Designing a minibinder against Xylella fastidiosa aspartate/glutamate leucyltransferase

The target is the aspartate/glutamate leucyltransferase of Xylella fastidiosa.

Target sequence: MAIDSKPHDDLQLFKTNLHPCGYWPDRWASDLVMDPNDPRLGAIYPQTLAWGFRRSGNLLYRPHCEHCNACVPVRVNVNAFVPNRSQRRCLARNATLVTRIVPAERNAEQLSLYRRYLHQRHPDGGMDGHGAIEFDQFLIGPWGYGRFMEIREPATNGTPGQLLAVAVTDLTHQALSAVYTFYEPNAAARGLGTLAILHQIHWAQREQRPYLYLGYWIKDHFKMDYKRRFQKLEIYDGYRWRPFSTTYPTTHTL

Starting binder sequence: MLKIKVKDGDELDVFAMHSGDTTPYFIVYNGKLVASFVSRRGDITEEDLEKEAEEEFEEYIEENR

Structure prediction before any mutation:
Amino acid sequence: MAIDSKPHDDLQLFKTNLHPCGYWPDRWASDLVMDPNDPRLGAIYPQTLAWGFRRSGNLLYRPHCEHCNACVPVRVNVNAFVPNRSQRRCLARNATLVTRIVPAERNAEQLSLYRRYLHQRHPDGGMDGHGAIEFDQFLIGPWGYGRFMEIREPATNGTPGQLLAVAVTDLTHQALSAVYTFYEPNAAARGLGTLAILHQIHWAQREQRPYLYLGYWIKDHFKMDYKRRFQKLEIYDGYRWRPFSTTYPTTHTL
Amino acid sequence: MLKIKVKDGDELDVFAMHSGDTTPYFIVYNGKLVASFVSRRGDITEEDLEKEAEEEFEEYIEENR
């Protein structure tokens, strides 16, 4: 990637070098990245979601893989959304849990949960204090859009309930974006990932934002295919947003 | 994004793309991408990141002398 400084105020896009794909272990990836030093990034970030970009900290990026288009940007039209029977059961099963929106600021309880979540998903990875830099750099974000949605068991005898999930969410004037959700592995049977998205949809409705961005859908990927289950899902085809179809073609060649 | 000061007063910008199970880190010097390296998500400390970035920068300088 080359970052070119010009006297002209146009925003620069850079293509990264090839790097290992974060989703498919034997694929190579490349991304389009906005100049991370451009002071305008915070102001344009909400609009870039509509162009299929995501944030990682202050990095605005979009997949640009030479022979693969598996990473499909998706969002939910929340005004048209109606939960299906399974999602209503998920809401009912968790009706006693308490949801709170708090500032996107790291605390020890959240970091401990994050470490447990990462360990369960990456058993061979580190489990010491190393998650804090990733938490701060990736999840919190620099432009003030970030909020954490905490999901907890109810308090008992004056003791706060156990933190079960944190849904890292950007709240913009135009939409919500689900940046990353982590949850207690020992409570996975509750469907906390699905629950978090359902609560984010309701949050978007209350804030009168028409969309919840869900990052990328990846067909047949064990961690990323689940997004297809949300009603009123839309996909970005590189030009416009259109209704999701399970037959939407994605390819990986060579 | 981190700013890492190296020998001779040079400064590197290091940014991460947290995507999936790995995190590529990109090292920028004087507005140019000069190196990159990859870590598994959650595995790198700030101290490790600084060490890796400095090593990659030294290699870049040697290759461009």
């Amino acid at each position: 990637m080359a970052i070119d400084s010009k006297p002209h105020d146009d925003l620069q896009l850079f293509k990264t070098n090839l790097h290992p794909c974060g989703y498919w272990p034997d694929r190579w990836a490349s991304d389009l990245v906005m100049d991370p030093n451009d002071p305008r990034l915070g102001a344009i970030y909400p609009q870039t979601l509509a162009w299929g970009f995501r944030r990682s900290g202050n990095l605005l990026y979009r997949p640009h893989c030479e022979h693969c288009n598996a990473c499909v940007p998706v969002r939910v039209n929340v005004n048209a959304f109606v939960p299906n029977r399974s999602q209503r059961r998920c809401l009912a099963r968790n009706a006693t849990l308490v949801t709170r929106i708090v500032p996107a600021e790291r605390n020890a309880e959240q970091l401990s949960l994050y470490r447990r979540y990462l360990h369960q998903r990456h058993p061979d990875g580190g489990m010491d204090g190393h998650g804090a830099i990733e938490f701060d750099q990736f999840l919190i974000g620099p432009w003030g859009y970030g909020r954490f949605m905490e999901i907890r068991e109810p308090a008992t005898n004056g003791t706060p309930g156990q933190l079960l999930a944190v849904a890292v969410t950007d709240l913009t004037h135009q939409a919500l974006s689900a940046v990353y959700t982590f949850y207690e592995p020992n409570a996975a049977a509750r469907g906390l990932g699905t629950l978090a998205i359902l609560h984010q949809i309701h949050w978007a409705q209350r804030e009168q934002r028409p969309y919840l961005y869900l990052g990328y859908w990846i067909k047949d990927h064990f961690k990323m295919d689940y997004k297809r289950r949300f009603q009123k899902l839309e996909i970005y085809d590189g030009y416009r947003w259109r209704p999701f179809s399970t037959t939407y073609p994605t390819t990986h060649t060579l | 994004m981190l700013k890492i000061k190296v020998k001779d007063g040079d400064e590197l910008d290091v940014f991460a793309m947290h995507s999936g199970d790995t995190t590529p880190y990109f090292i920028v010097y004087n507005g140019k991408l000069v190196a990159s390296f990859v870590s598994r998500r959650g595995d790198i400390t700030e101290e490790d990141l600084e060490k890796e970035a400095e090593e990659e920068f030294e290699e870049y300088i040697e290759e461009n002398r």

All the structures and binding effects described here are predicted by computation, and none has been measured.

The first variant makes the binder substitutions D13P and F15I, which together are predicted to be harmless, with no real gain either. Both sit on the second strand. Proline gives up the hydrogen bond from D13 to target N37, while isoleucine rests against target P36 and L59 as phenylalanine does. That hydrogen bond seems dispensable, and the hydrophobic patch apparently accepts a nonaromatic side chain. The starting sequence remains the working design.

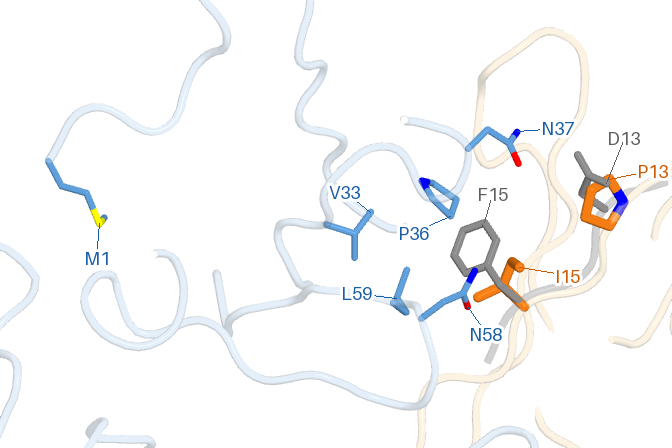
F15I and D13P, with old side chains in gray, new ones in orange, and target residues including P36, N37 and L59 in blue. Throughout, dashed lines are the polar contacts of just the one model drawn; a bond that most other predictions lack is treated as absent in the text.

Changing two residues in the following loop, H18I and D21L, is predicted to be harmful. In the working design, H18 lies against target E134 and F138, and D21 forms a salt bridge with target K223 and a backbone hydrogen bond with target G22. The variant cannot be placed reliably on the target. Leucine cannot supply the charge pair, a plausible cost, but either substitution could be responsible.

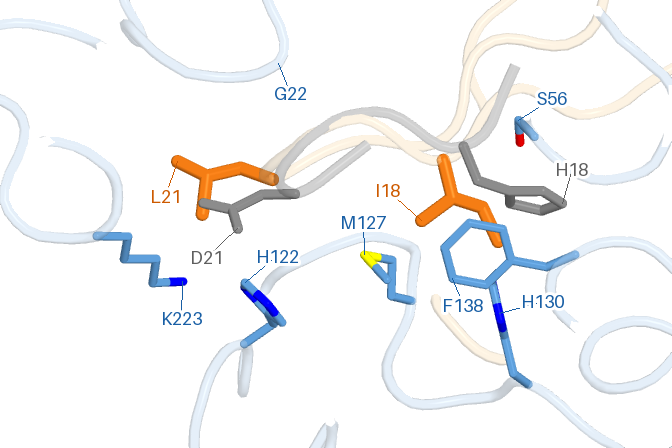
H18I and D21L with target G22, S56, H122, F138 and K223.

F15I returns alongside P24Y, and the prediction is again harmful. Binder P24, on the third strand, normally sits against target H19, but the variant's binding mode is uncertain. Since F15I is tolerated in its earlier pairing, suspicion falls on exchanging a compact proline for a bulky tyrosine.

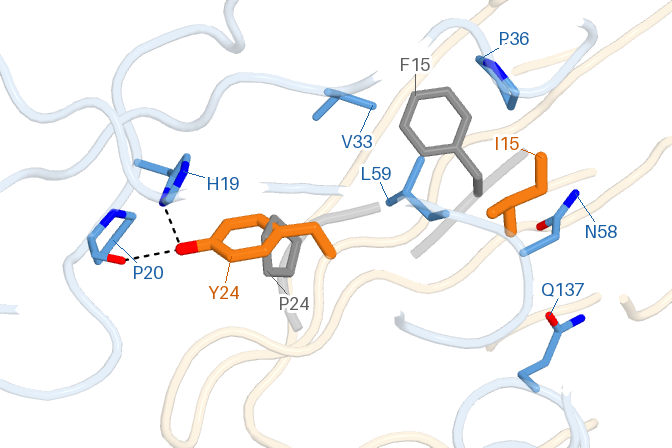
F15I and P24Y among target H19, P20, P36 and L59.

L2Q with G20L is also predicted to do harm. Binder L2, on the first strand, only grazes target I133 and Q137, and the loop residue G20 just reaches target G22 and Y23. These slight contacts explain little, and the variant has no dependable placement. The loop may need glycine's backbone freedom, or position 2 a hydrophobic side chain.

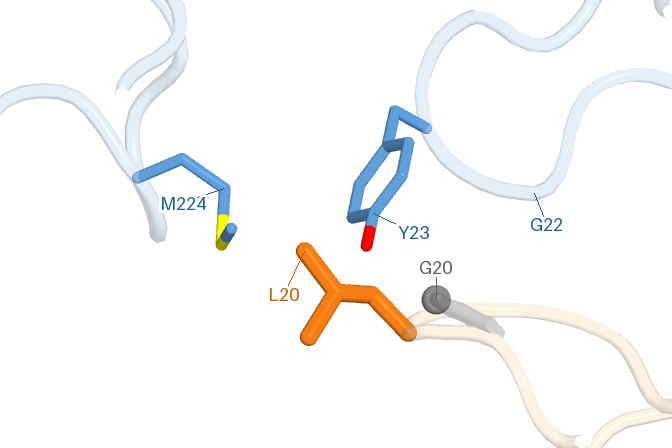
G20L, overlaid on the earlier design's pose, near target G22, Y23 and M224.

The pair F15Y and D43E comes out neutral in the prediction. Tyrosine keeps the contacts with target P36 and L59, reaches N58 and hydrogen bonds to N37. In a binder loop, however, the longer E43 brings its negative charge close to target D124. A gain and a repulsion may be cancelling, and neither substitution is kept.

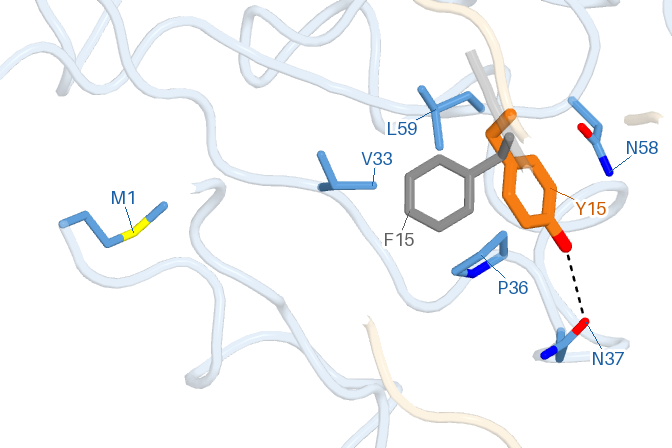
F15Y beside target P36, N37, N58 and L59.

Combining M1F with E46D is predicted to be harmful. The backbone of binder M1 originally hydrogen bonds to target Q137, while E46, on the helix, leans on target I133. Aspartate may be too short for that contact, or phenylalanine awkward at the terminus, but the modelled complex is too uncertain to say.

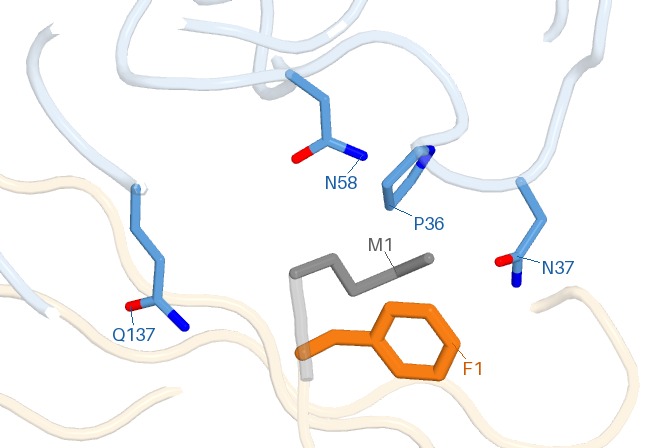
M1F with target P36, N37, N58 and Q137.

H18P and S36N together are predicted to be helpful, and this variant becomes the working design. Proline loses histidine's contacts with target E134 and F138 and its backbone hydrogen bond to target S56, which it now only brushes. On the fourth strand, N36 comes just within reach of target N17, L18 and H19, where serine has no lasting partner. The contacts do not explain the gain, though proline may stiffen the loop in a useful shape.

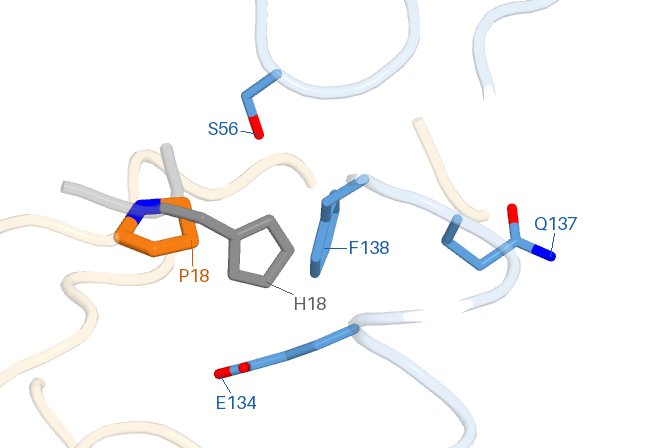
H18P near target S56, E134, Q137 and F138.

Adding A16S and V28L is predicted to help further, and both are carried forward. Serine keeps alanine's backbone hydrogen bond to target S56 and its contact with F138. The clearer change is on the third strand, where L28 reaches target F14 and P36, which the shorter valine does not engage. Covering this hydrophobic surface is a likely benefit, although the substitutions are not tested separately. Binder S19 also gains a hydrogen bond to the backbone of target G22.

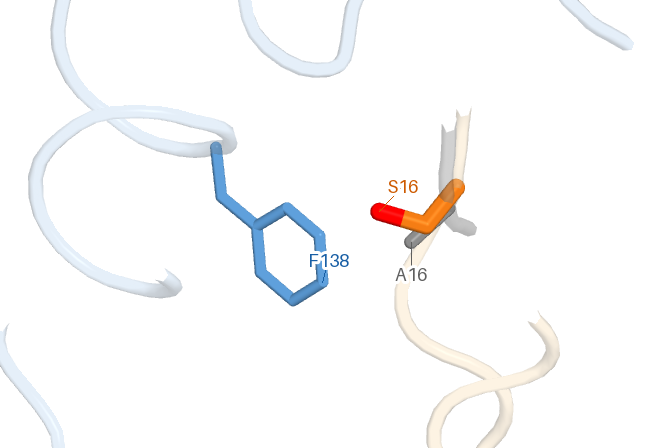
A16S next to target F138.

A variant carrying K3L, P18F and S19L is predicted to be very harmful. In the working design, K3 only skims target N37, P18 now rests on target F138, and S19 has its new bond to target G22. No trustworthy arrangement emerges after the change. Large hydrophobic side chains may crowd this loop, and leucine has no hydroxyl to offer the target backbone.

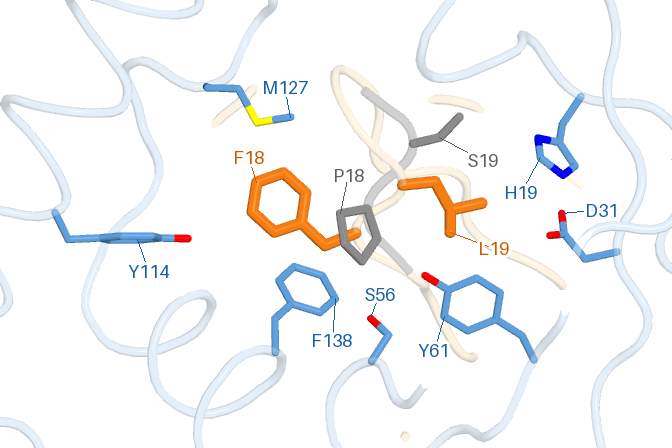
P18F and S19L among target D31, S56, Y61 and F138.

For D21P with F26Y, the predicted effect is likewise severely harmful. Binder D21 ties the loop to target G22, H122 and K223, while F26, on the third strand, lies against target T16 and H19. The variant's position on the target is unresolved. Proline has neither a carboxylate nor a backbone amide hydrogen, so losing the polar network is a reasonable explanation, though tyrosine's added hydroxyl may contribute.

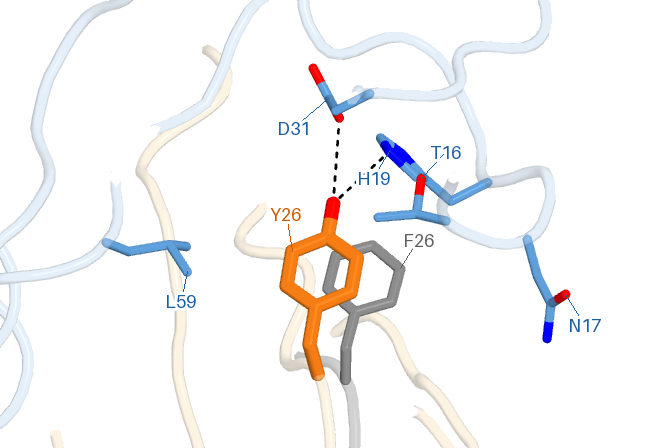
F26Y with target T16, N17, H19, D31 and L59.

K3P paired with F26M is predicted to be harmful. Methionine trades the ring's contacts with target T16 and H19 for one with V33. Proline loses lysine's marginal contact with target N37, and nearby binder M1 lets go of target P36, N58 and Q137. Proline may be disturbing the first strand, so the result need not count against methionine.

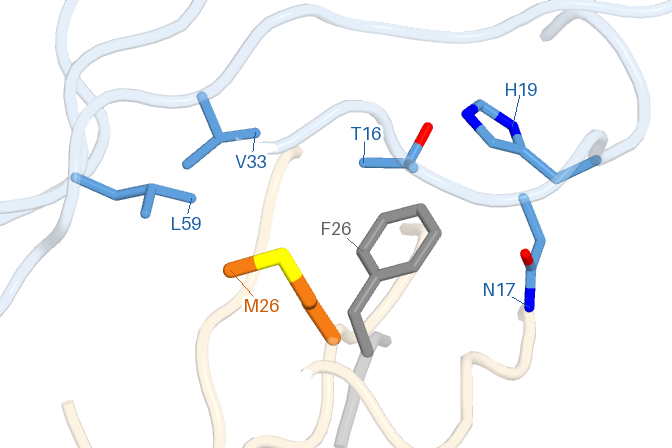
F26M amid target T16, H19, V33 and L59.

The triple substitution L2I, S19K and D48E is predicted to be helpful and joins the working design. I2 meets target I133 and Q137 as leucine does by this stage, and helix position 48 stays at the fringe of target H130. K19 exchanges serine's hydrogen bond to target G22 for a salt bridge with target D31. That charge pair, which the earlier leucine could not offer, is the most plausible source of the gain, though it is not isolated.

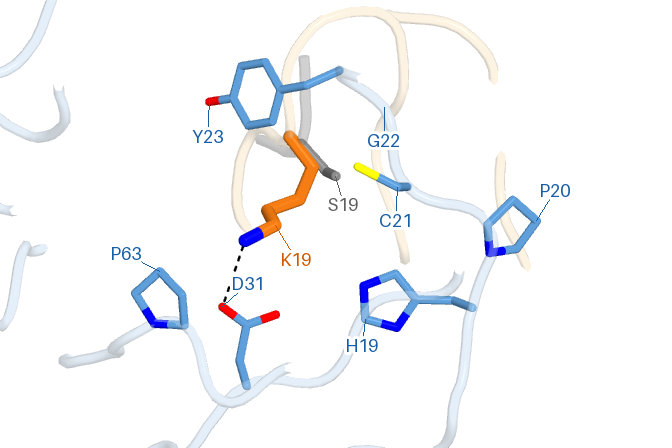
S19K beside target G22, Y23 and D31.

Introducing R41I and Y60W is predicted to be strongly harmful. From its loop, binder R41 hydrogen bonds to target Y114 and Y180 and forms a salt bridge with E134. Isoleucine still touches E134 and makes a backbone hydrogen bond to target H122, but it cannot replace the guanidinium group among these polar partners. Helix position 60 has no stable target contact with either residue, so arginine's loss is the likelier cause.

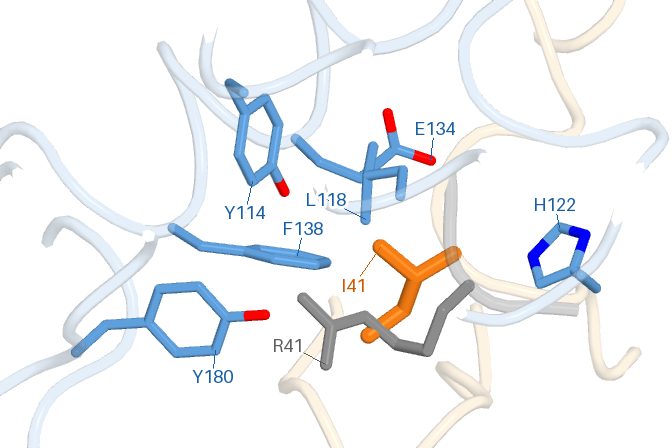
R41I surrounded by target Y114, H122, E134 and Y180.

D13Q with T22L is predicted to be harmless but no improvement, leaving the working design unchanged. Glutamine preserves the hydrogen bond to target N37, suggesting that no charge is needed there. Leucine keeps threonine's contact with target G22 and extends to P20, while binder M1 loses a backbone hydrogen bond to target N58.

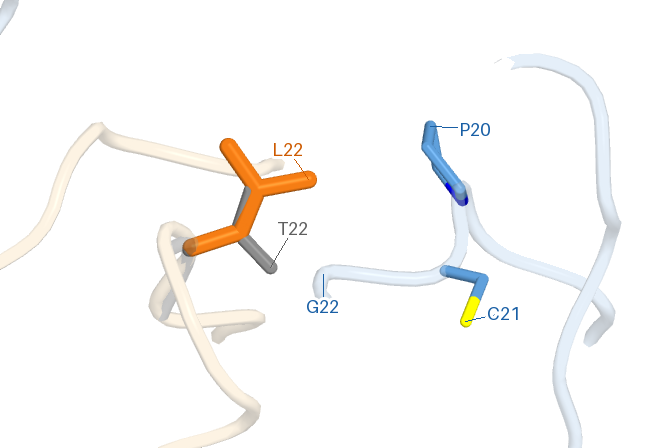
T22L against target P20, C21 and G22.

When D13Q is paired with F26I instead, the prediction is helpful, and both are adopted. Q13 again bonds to target N37. I26 leaves target T16 and H19 for V33 and L59, aliphatic partners well suited to a branched hydrophobic side chain. Elsewhere, binder K19 gains contact with target Y23, while binder M1 loses target P36 and N58. As D13Q also appears in a neutral variant, F26I probably contributes more.

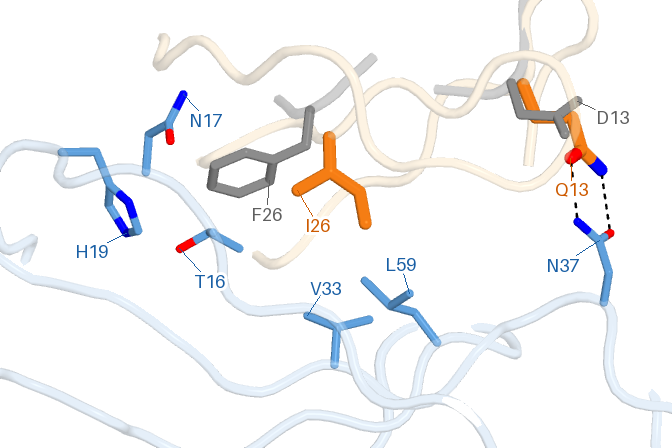
F26I and D13Q with target T16, H19, V33, N37 and L59.

Together, I2L, N30K and R40V are predicted to be harmful. Binder R40, on the fourth strand, lies along target D124 and G125, and valine loses that contact along with a positive charge near the aspartate. Leucine at position 2 loosens the contact with target Q137, and loop position 30 remains uninvolved. Binder T23 also loses its hydrogen bond to target E134, so several losses may add up.

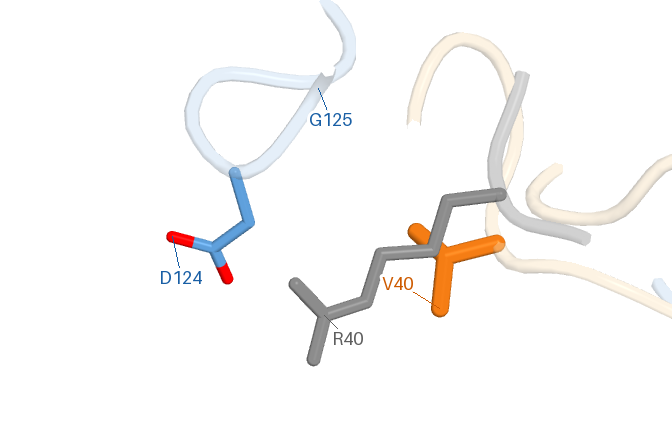
R40V next to target D124 and G125.

The best design overall therefore carries L2I, D13Q, A16S, H18P, S19K, F26I, V28L, S36N and D48E. It is predicted to be far better than the start, and its interface is modelled with confidence.

Final binder sequence: MIKIKVKDGDELQVFSMPKGDTTPYIILYNGKLVANFVSRRGDITEEELEKEAEEEFEEYIEENR

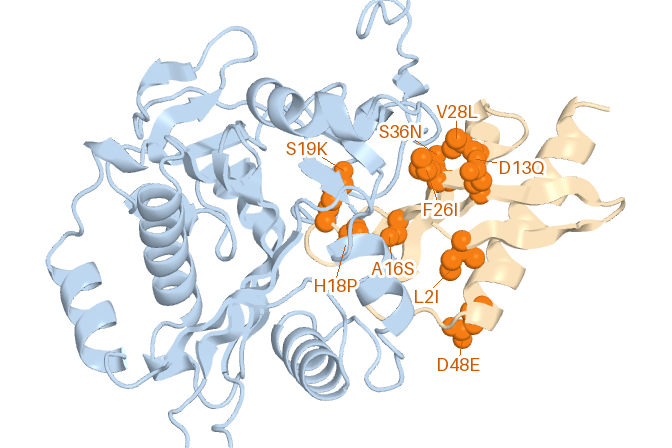
The whole final complex, with the target in pale blue, the binder in pale orange, and side chains that differ from the start as orange spheres.

Against this target, the predictions favor hydrophobic strand residues flanked by charged loops. Binder F15, I26 and L28 cover the patch formed by target V33, P36 and L59, joined by M17 from the adjacent loop. Position 15 tolerates isoleucine or tyrosine, while branched aliphatic side chains appear to suit 26 and 28. Backbone hydrogen bonds from binder V14, S16 and G42 reach target Q137, S56 and E134 respectively. In the loops, the favored residues are arginine at 41 for target E134, Y114 and Y180, aspartate at 21 for target H122 and K223, lysine at 19 for target D31, and a compact proline at 18.

The predictions argue against removing the charges at binder positions 21, 40 and 41, putting large hydrophobic residues at 18 to 20, and introducing tyrosine at 24 or 26 or proline at 3. Because every variant combines substitutions, these preferences are inferences, best supported where a changed polar interaction or hydrophobic contact accompanies the predicted outcome.